The starting design, a 78-residue minibinder, lays its first strand alongside a strand of PhnG, a phosphonate C-P lyase system protein from Paenibacillus sp. SYP-B3998.

Target: MNMRERTEIAATVPESIWGSWKQRIEALGTIEVIHPASMGLVMMKAEESVAKEVFHVGEILTTDATLTLDGVLGYGIVMGNHPDKAFTFALLDALYHSTDKKWIITKQGIDAELMRQAEEQKQQKQRHYQLIKRTMVNFEVMDAE

Starting design: GLSNKRELTFEVPTDDGEVEVTVAIDFAKDDASATADNVPAEAELRDGRLTVDVNGTVYIFDLSGVRNSPFPVYFVAR

The binder's Glu7 and Thr9 pair through the backbone with target Lys45 and Met43, while its Arg6, Leu8 and Phe10 cover target Val42, Met44 and Ala46. Binder residues 57 to 61 form another strand, lying against the target's N-terminal helix and its Tyr75, Ile77 and Met79. All structures and outcomes here are computed, not measured.

Carrying valine in place of Arg6 and tyrosine in place of Thr57, the binder is predicted to bind less well than the start. Val6 still touches target Met44 but falls short of Ala46. Tyr57 reaches target His97 but gives up threonine's hydrogen bond to Asp93. Either loss could be responsible, and neither substitution is kept.

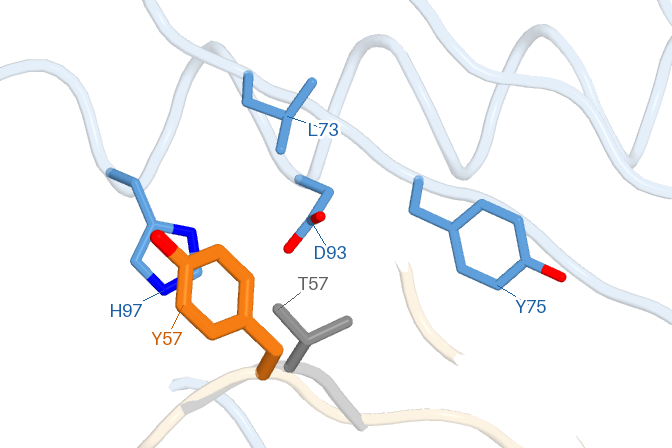
Tyrosine in place of Thr57 near target Asp93 and His97, with the old side chain gray, the new one orange and target residues blue. Throughout, dashed lines are the polar contacts of just the one model drawn; the text follows the consensus of the predictions, so the two can differ.

Predicted engagement by the variant with serine in place of Gly1, proline in place of Ser3 and glutamate in place of Asp31 intensifies, making it the best design so far. Positions 1 and 3 lose their hydrogen bonds to the target, but Pro3 rests against target Ala46, Glu47 and Phe55, and the binder's Lys5 now pairs with the Glu47 backbone. Glu31 makes no lasting contact. A rigid, nonpolar ring plausibly suits this patch, though proline is not tested alone.

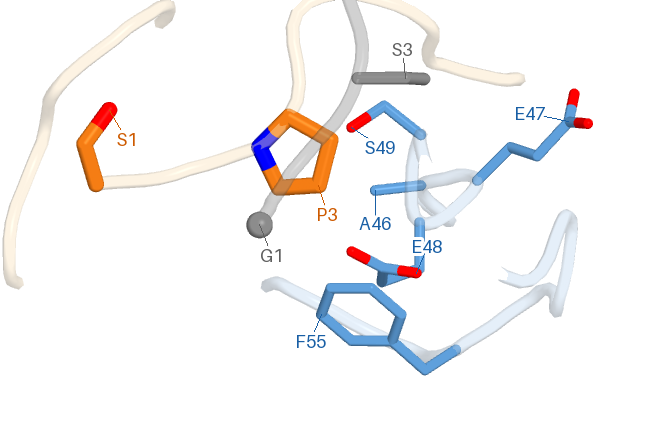
Proline in place of Ser3 and serine in place of Gly1, with target Ala46, Glu47, Ser49 and Phe55.

Provided isoleucine replaces Leu8, serine replaces Thr51 and glutamate replaces Gly65, the modelled hold tightens, and all three are carried forward. Ile8 keeps target Val42 and Met44 while letting go of Ile60, and its branched shape generally suits a strand. Ser51 hydrogen-bonds to target Arg4, where threonine only leaned on it. Glu65 stays clear of the target, so the other two are likelier contributors.

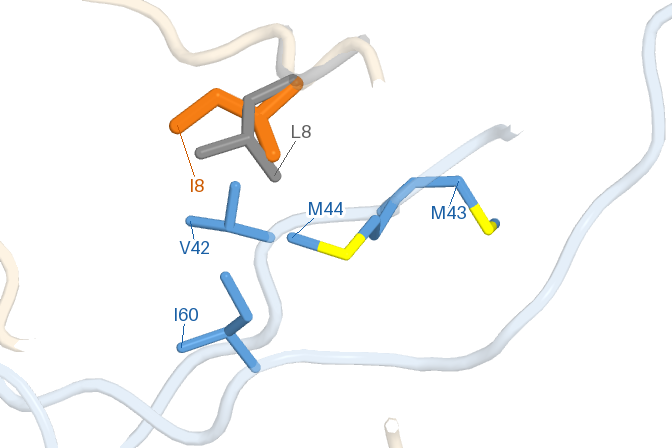
Isoleucine in place of Leu8, with target Val42, Met44 and Ile60.

Carrying aspartate in place of Arg6 and glutamine in place of Arg78, the binder is predicted to fare far worse, with no reliable placement on the target. Arg78 had no stable contact to lose. Arg6 lay across target Met44 and Ala46, which a short, charged aspartate would probably cover poorly.

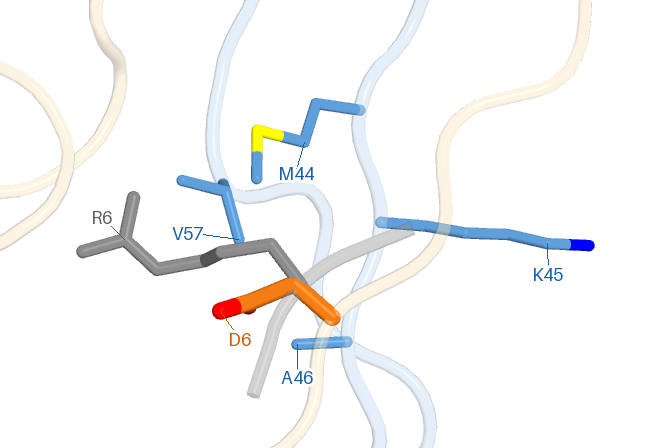
Aspartate in place of Arg6, with target Met44 and Ala46.

Engagement by the variant with glutamate in place of both Asp15 and Tyr74, and threonine in place of Val76, persists about unchanged in the prediction, so it is not adopted. Binder positions 15 and 74 only graze target Leu73 and Glu59, respectively, before and after. Thr76 loses valine's contact with target Leu61. These loop positions seem peripheral.

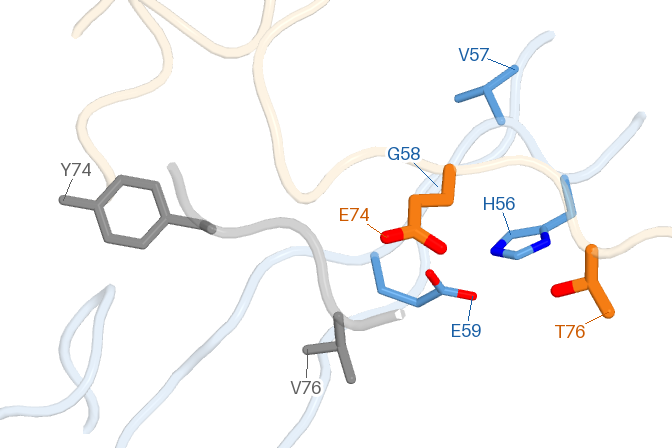
Glutamate in place of Tyr74 and threonine in place of Val76 near target Glu59, with the old binder laid onto the new pose.

Provided glycine replaces Phe10, glutamine replaces Arg49 and alanine replaces Ser51, the predicted hold loosens drastically and the pose becomes uncertain. The substitutions remove the ring on target Val42, a salt bridge to target Glu8 and the hydroxyl that bonded to target Arg4. Glycine may also weaken the strand, and these costs cannot be separated.

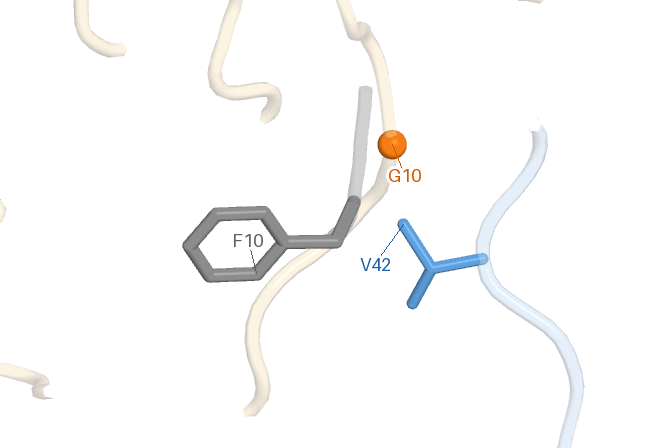
Glycine in place of Phe10 beside target Val42, with the variant laid onto the earlier design's pose.

Carrying glycine in place of Glu11, leucine in place of Ile60 and tyrosine in place of Arg78, the binder is essentially unchanged in predicted binding. The Gly11 backbone hydrogen-bonds to target Tyr75, Leu60 touches target Glu8 as well as Thr7, and Tyr78 finds no regular partner. The added contacts bring no net gain, and the variant is set aside.

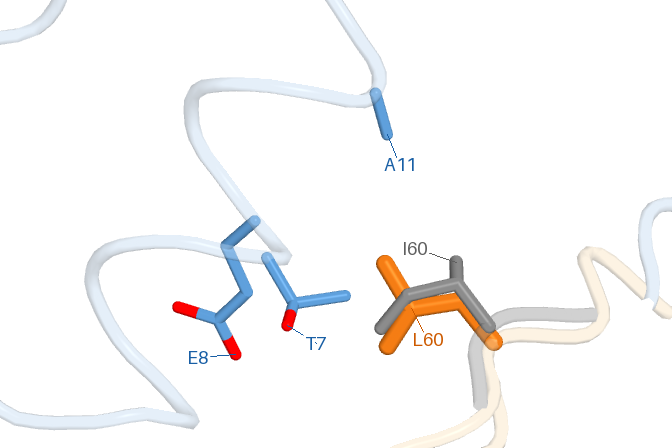
Leucine in place of Ile60, with target Thr7, Glu8 and Ala11.

Modelled engagement by the variant with asparagine in place of Lys5, glutamate in place of Arg6 and tyrosine in place of Gly56 wanes sharply, leaving no dependable pose. Lys5 bonded through its backbone, which asparagine could also do. Glu6 reverses the charge over target Met44 and Ala46, and Tyr56 adds bulk where glycine just brushed target Met3 and His97. Either might disrupt the fit.

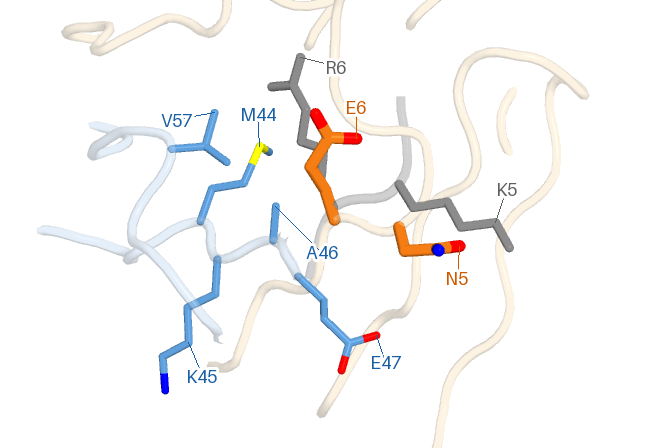
Glutamate in place of Arg6 and asparagine in place of Lys5, with target Met44, Ala46 and Glu47.

Provided glutamate replaces Arg6, aspartate replaces Glu11 and valine replaces Ile60, the computed hold loosens greatly, again without a trustworthy pose. Glu11 hardly met target Tyr75, and valine only trims the side chain that sat on target Thr7. With such conservative companions, the loss of Arg6 is the leading suspect.

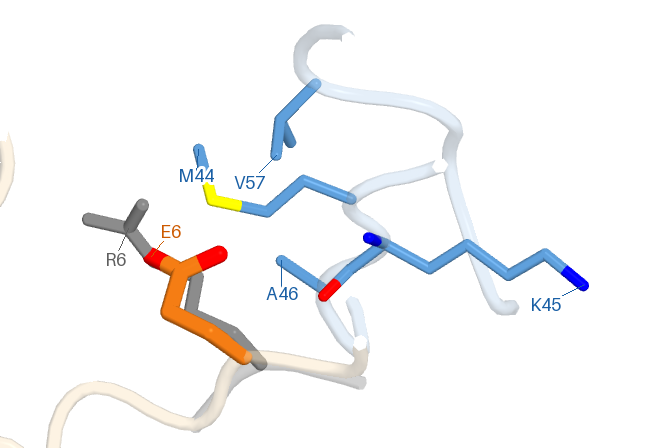
Glutamate in place of Arg6, with target Met44 and Ala46.

Carrying leucine in place of both Lys5 and Ile8, and glutamate in place of Asp53, the binder is severely impaired in predicted binding. Yet Leu5 keeps the backbone bond to target Glu47, Leu8 regains target Ile60, and Glu53 forms a salt bridge with target Arg4. Although the binder's Val76 slips off target Leu61, the contacts do not explain so large a drop.

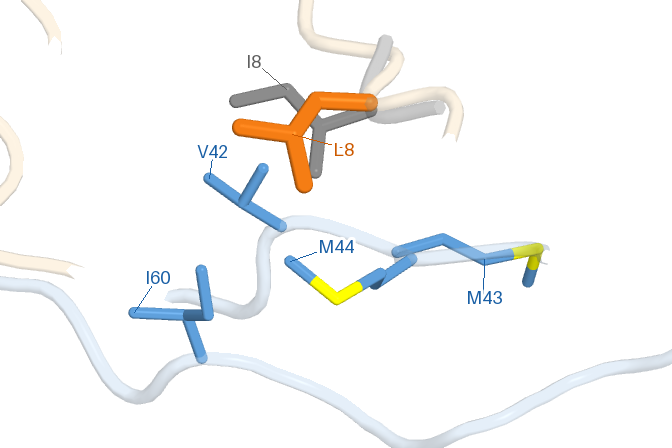
Leucine in place of Ile8, with target Val42, Met44 and Ile60.

Predicted engagement by the variant with glutamine in place of Glu7, alanine in place of Phe10 and isoleucine in place of Arg78 falls steeply, and no convincing pose emerges. Glutamine should be able to keep the backbone pairing with target Lys45, and Arg78 had no firm contact. Alanine, however, cannot cover target Val42 as a ring does, which seems the likeliest cause.

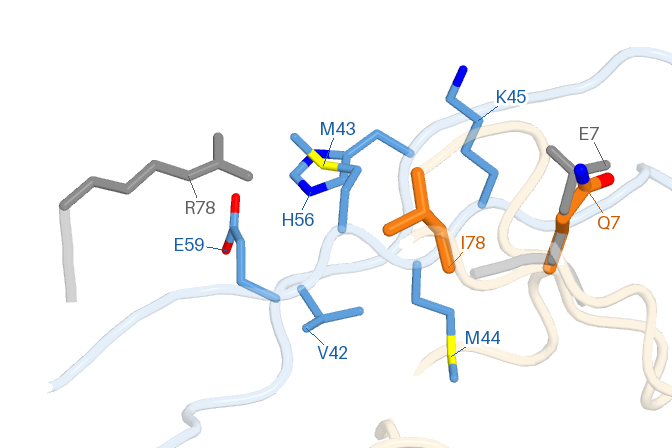
Glutamine in place of Glu7 and isoleucine in place of Arg78, with target Lys45 and Glu59, the variant laid onto the earlier design's pose.

Provided serine replaces Thr57 and phenylalanine replaces Tyr59, the predicted hold tightens, giving a new best design so far. Ser57 keeps the hydrogen bond to target Asp93, and Phe59 stays on target Tyr75 and Ile77. Each sheds a group, a methyl or a hydroxyl, which may let this strand settle more closely. Target Arg4 also gains a bond to the binder's Ser51 backbone, and its salt bridge moves from binder Glu44 to Glu42.

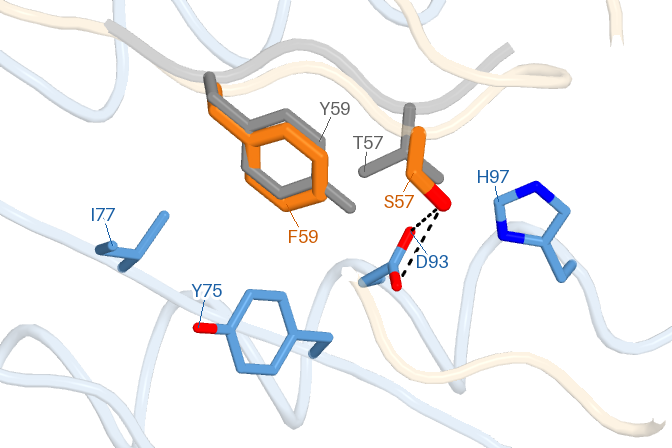
Serine in place of Thr57 and phenylalanine in place of Tyr59, with target Tyr75, Ile77 and Asp93.

Carrying histidine in place of Arg6, leucine in place of Glu7 and methionine in place of Phe10, the binder is much weaker in the prediction and cannot be placed reliably. All three alter the strand that runs along target Val42 to Ala46. Histidine lacks arginine's reach and methionine lacks phenylalanine's flat ring, so either could spoil the packing.

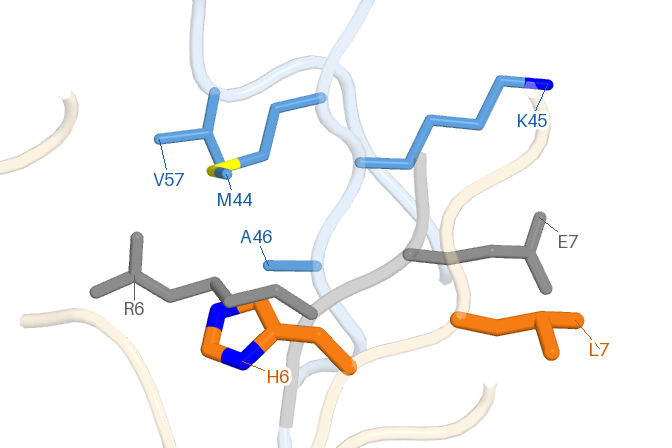
Histidine in place of Arg6 and leucine in place of Glu7, with target Met44, Lys45 and Ala46, the variant laid onto the earlier design's pose.

Computed engagement by the variant with glutamine in place of Glu42, lysine in place of Glu44 and serine in place of Arg78 stays about level, and nothing is kept. Gln42 loses the salt bridge to target Arg4. Lys44 trades a like-charge approach to target Glu8 for one to Arg4, and Ser78 drops a glancing contact with target Asn81. These charges appear to contribute little.

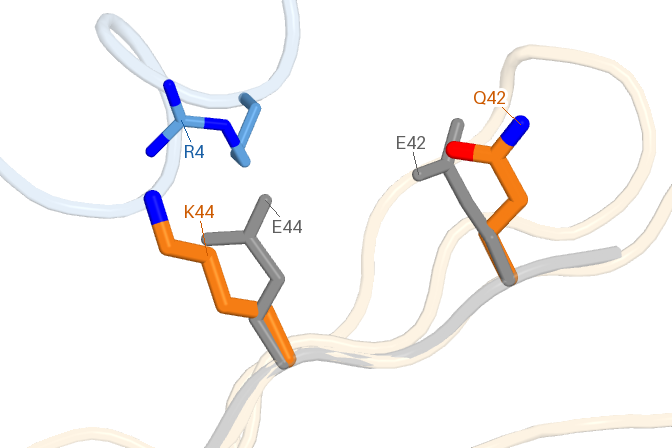
Lysine in place of Glu44 and glutamine in place of Glu42, with target Arg4.

Provided leucine replaces Glu44, glycine replaces Phe71 and lysine replaces Arg78, the modelled hold remains much the same. Leu44 leans on target Arg4 and removes the like-charge pairing with Glu8. Position 71 only skims target Val57 with or without its ring, Lys78 has no lasting partner, and binder Val73 leaves target Glu59. Any small gains and losses may cancel, and the best design so far stands.

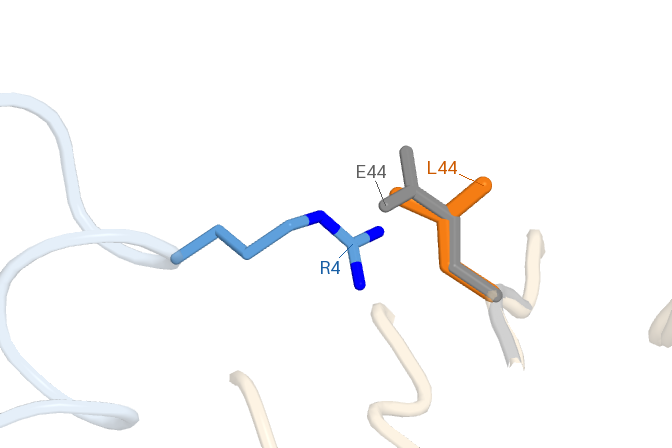
Leucine in place of Glu44, with target Arg4.

Carrying arginine in place of Glu7, threonine in place of Ser57 and glutamate in place of Val76, the binder is predicted to bind less well and is not kept. Arg7 preserves the backbone pairing with target Lys45, though it puts a positive charge near that lysine. Thr57 still bonds to target Asp93 and presses against it again, consistent with serine fitting better without proving it. Position 76 makes no stable contact either way, and binder Val73 loses target Glu59.

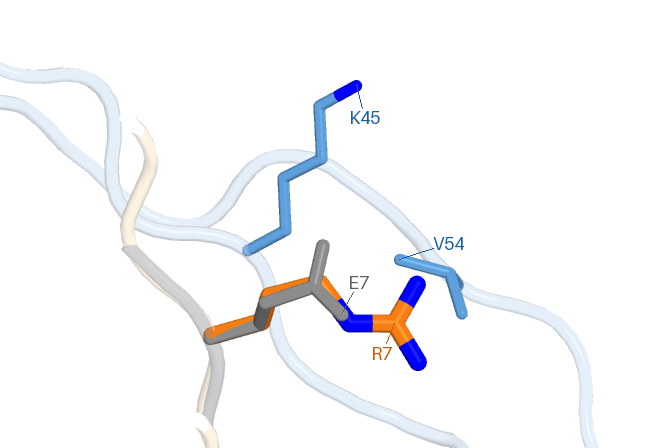
Arginine in place of Glu7, with target Lys45 and Val54.

The best design overall is the variant that introduced Ser57 and Phe59, and it also carries Ser1, Pro3, Ile8, Glu31, Ser51 and Glu65. It is predicted to bind far better than the start, with a confidently modelled interface.

Final design: SLPNKREITFEVPTDDGEVEVTVAIDFAKDEASATADNVPAEAELRDGRLSVDVNGSVFIFDLSEVRNSPFPVYFVAR

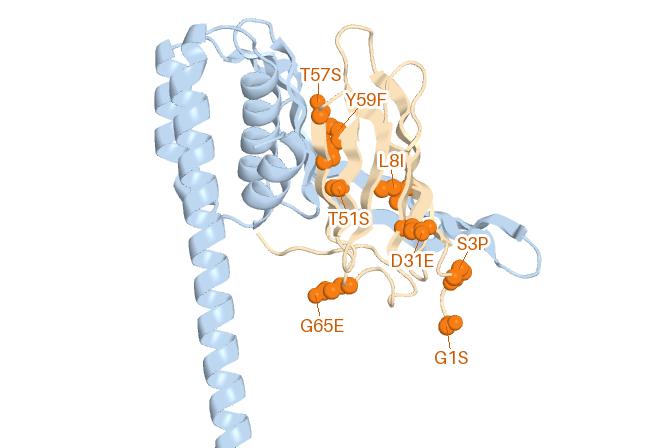
The whole final complex, with the target pale blue, the binder pale orange and side chains that differ from the start as orange spheres.

For this target, the predictions favor a binder strand paired with target Lys45 and Glu47, with the long Arg6, branched Ile8 and aromatic Phe10 covering target Val42, Met44 and Ala46, and Pro3 against target Phe55. On the other side, they favor small hydroxyl side chains at binder positions 51 and 57, for target Arg4 and Asp93. Between and beyond these, the best design uses nonpolar residues at 58 to 61, including Phe59, against the target's N-terminal helix, Tyr75, Ile77 and Met79.

The predictions argue most against replacing the binder's Arg6 or Phe10. Every variant that does so fares worse, although each carries other substitutions too. Binder positions 42, 44, 71, 74 and 78 look tolerant, and an extra salt bridge to target Arg4 is no guarantee of better predicted binding.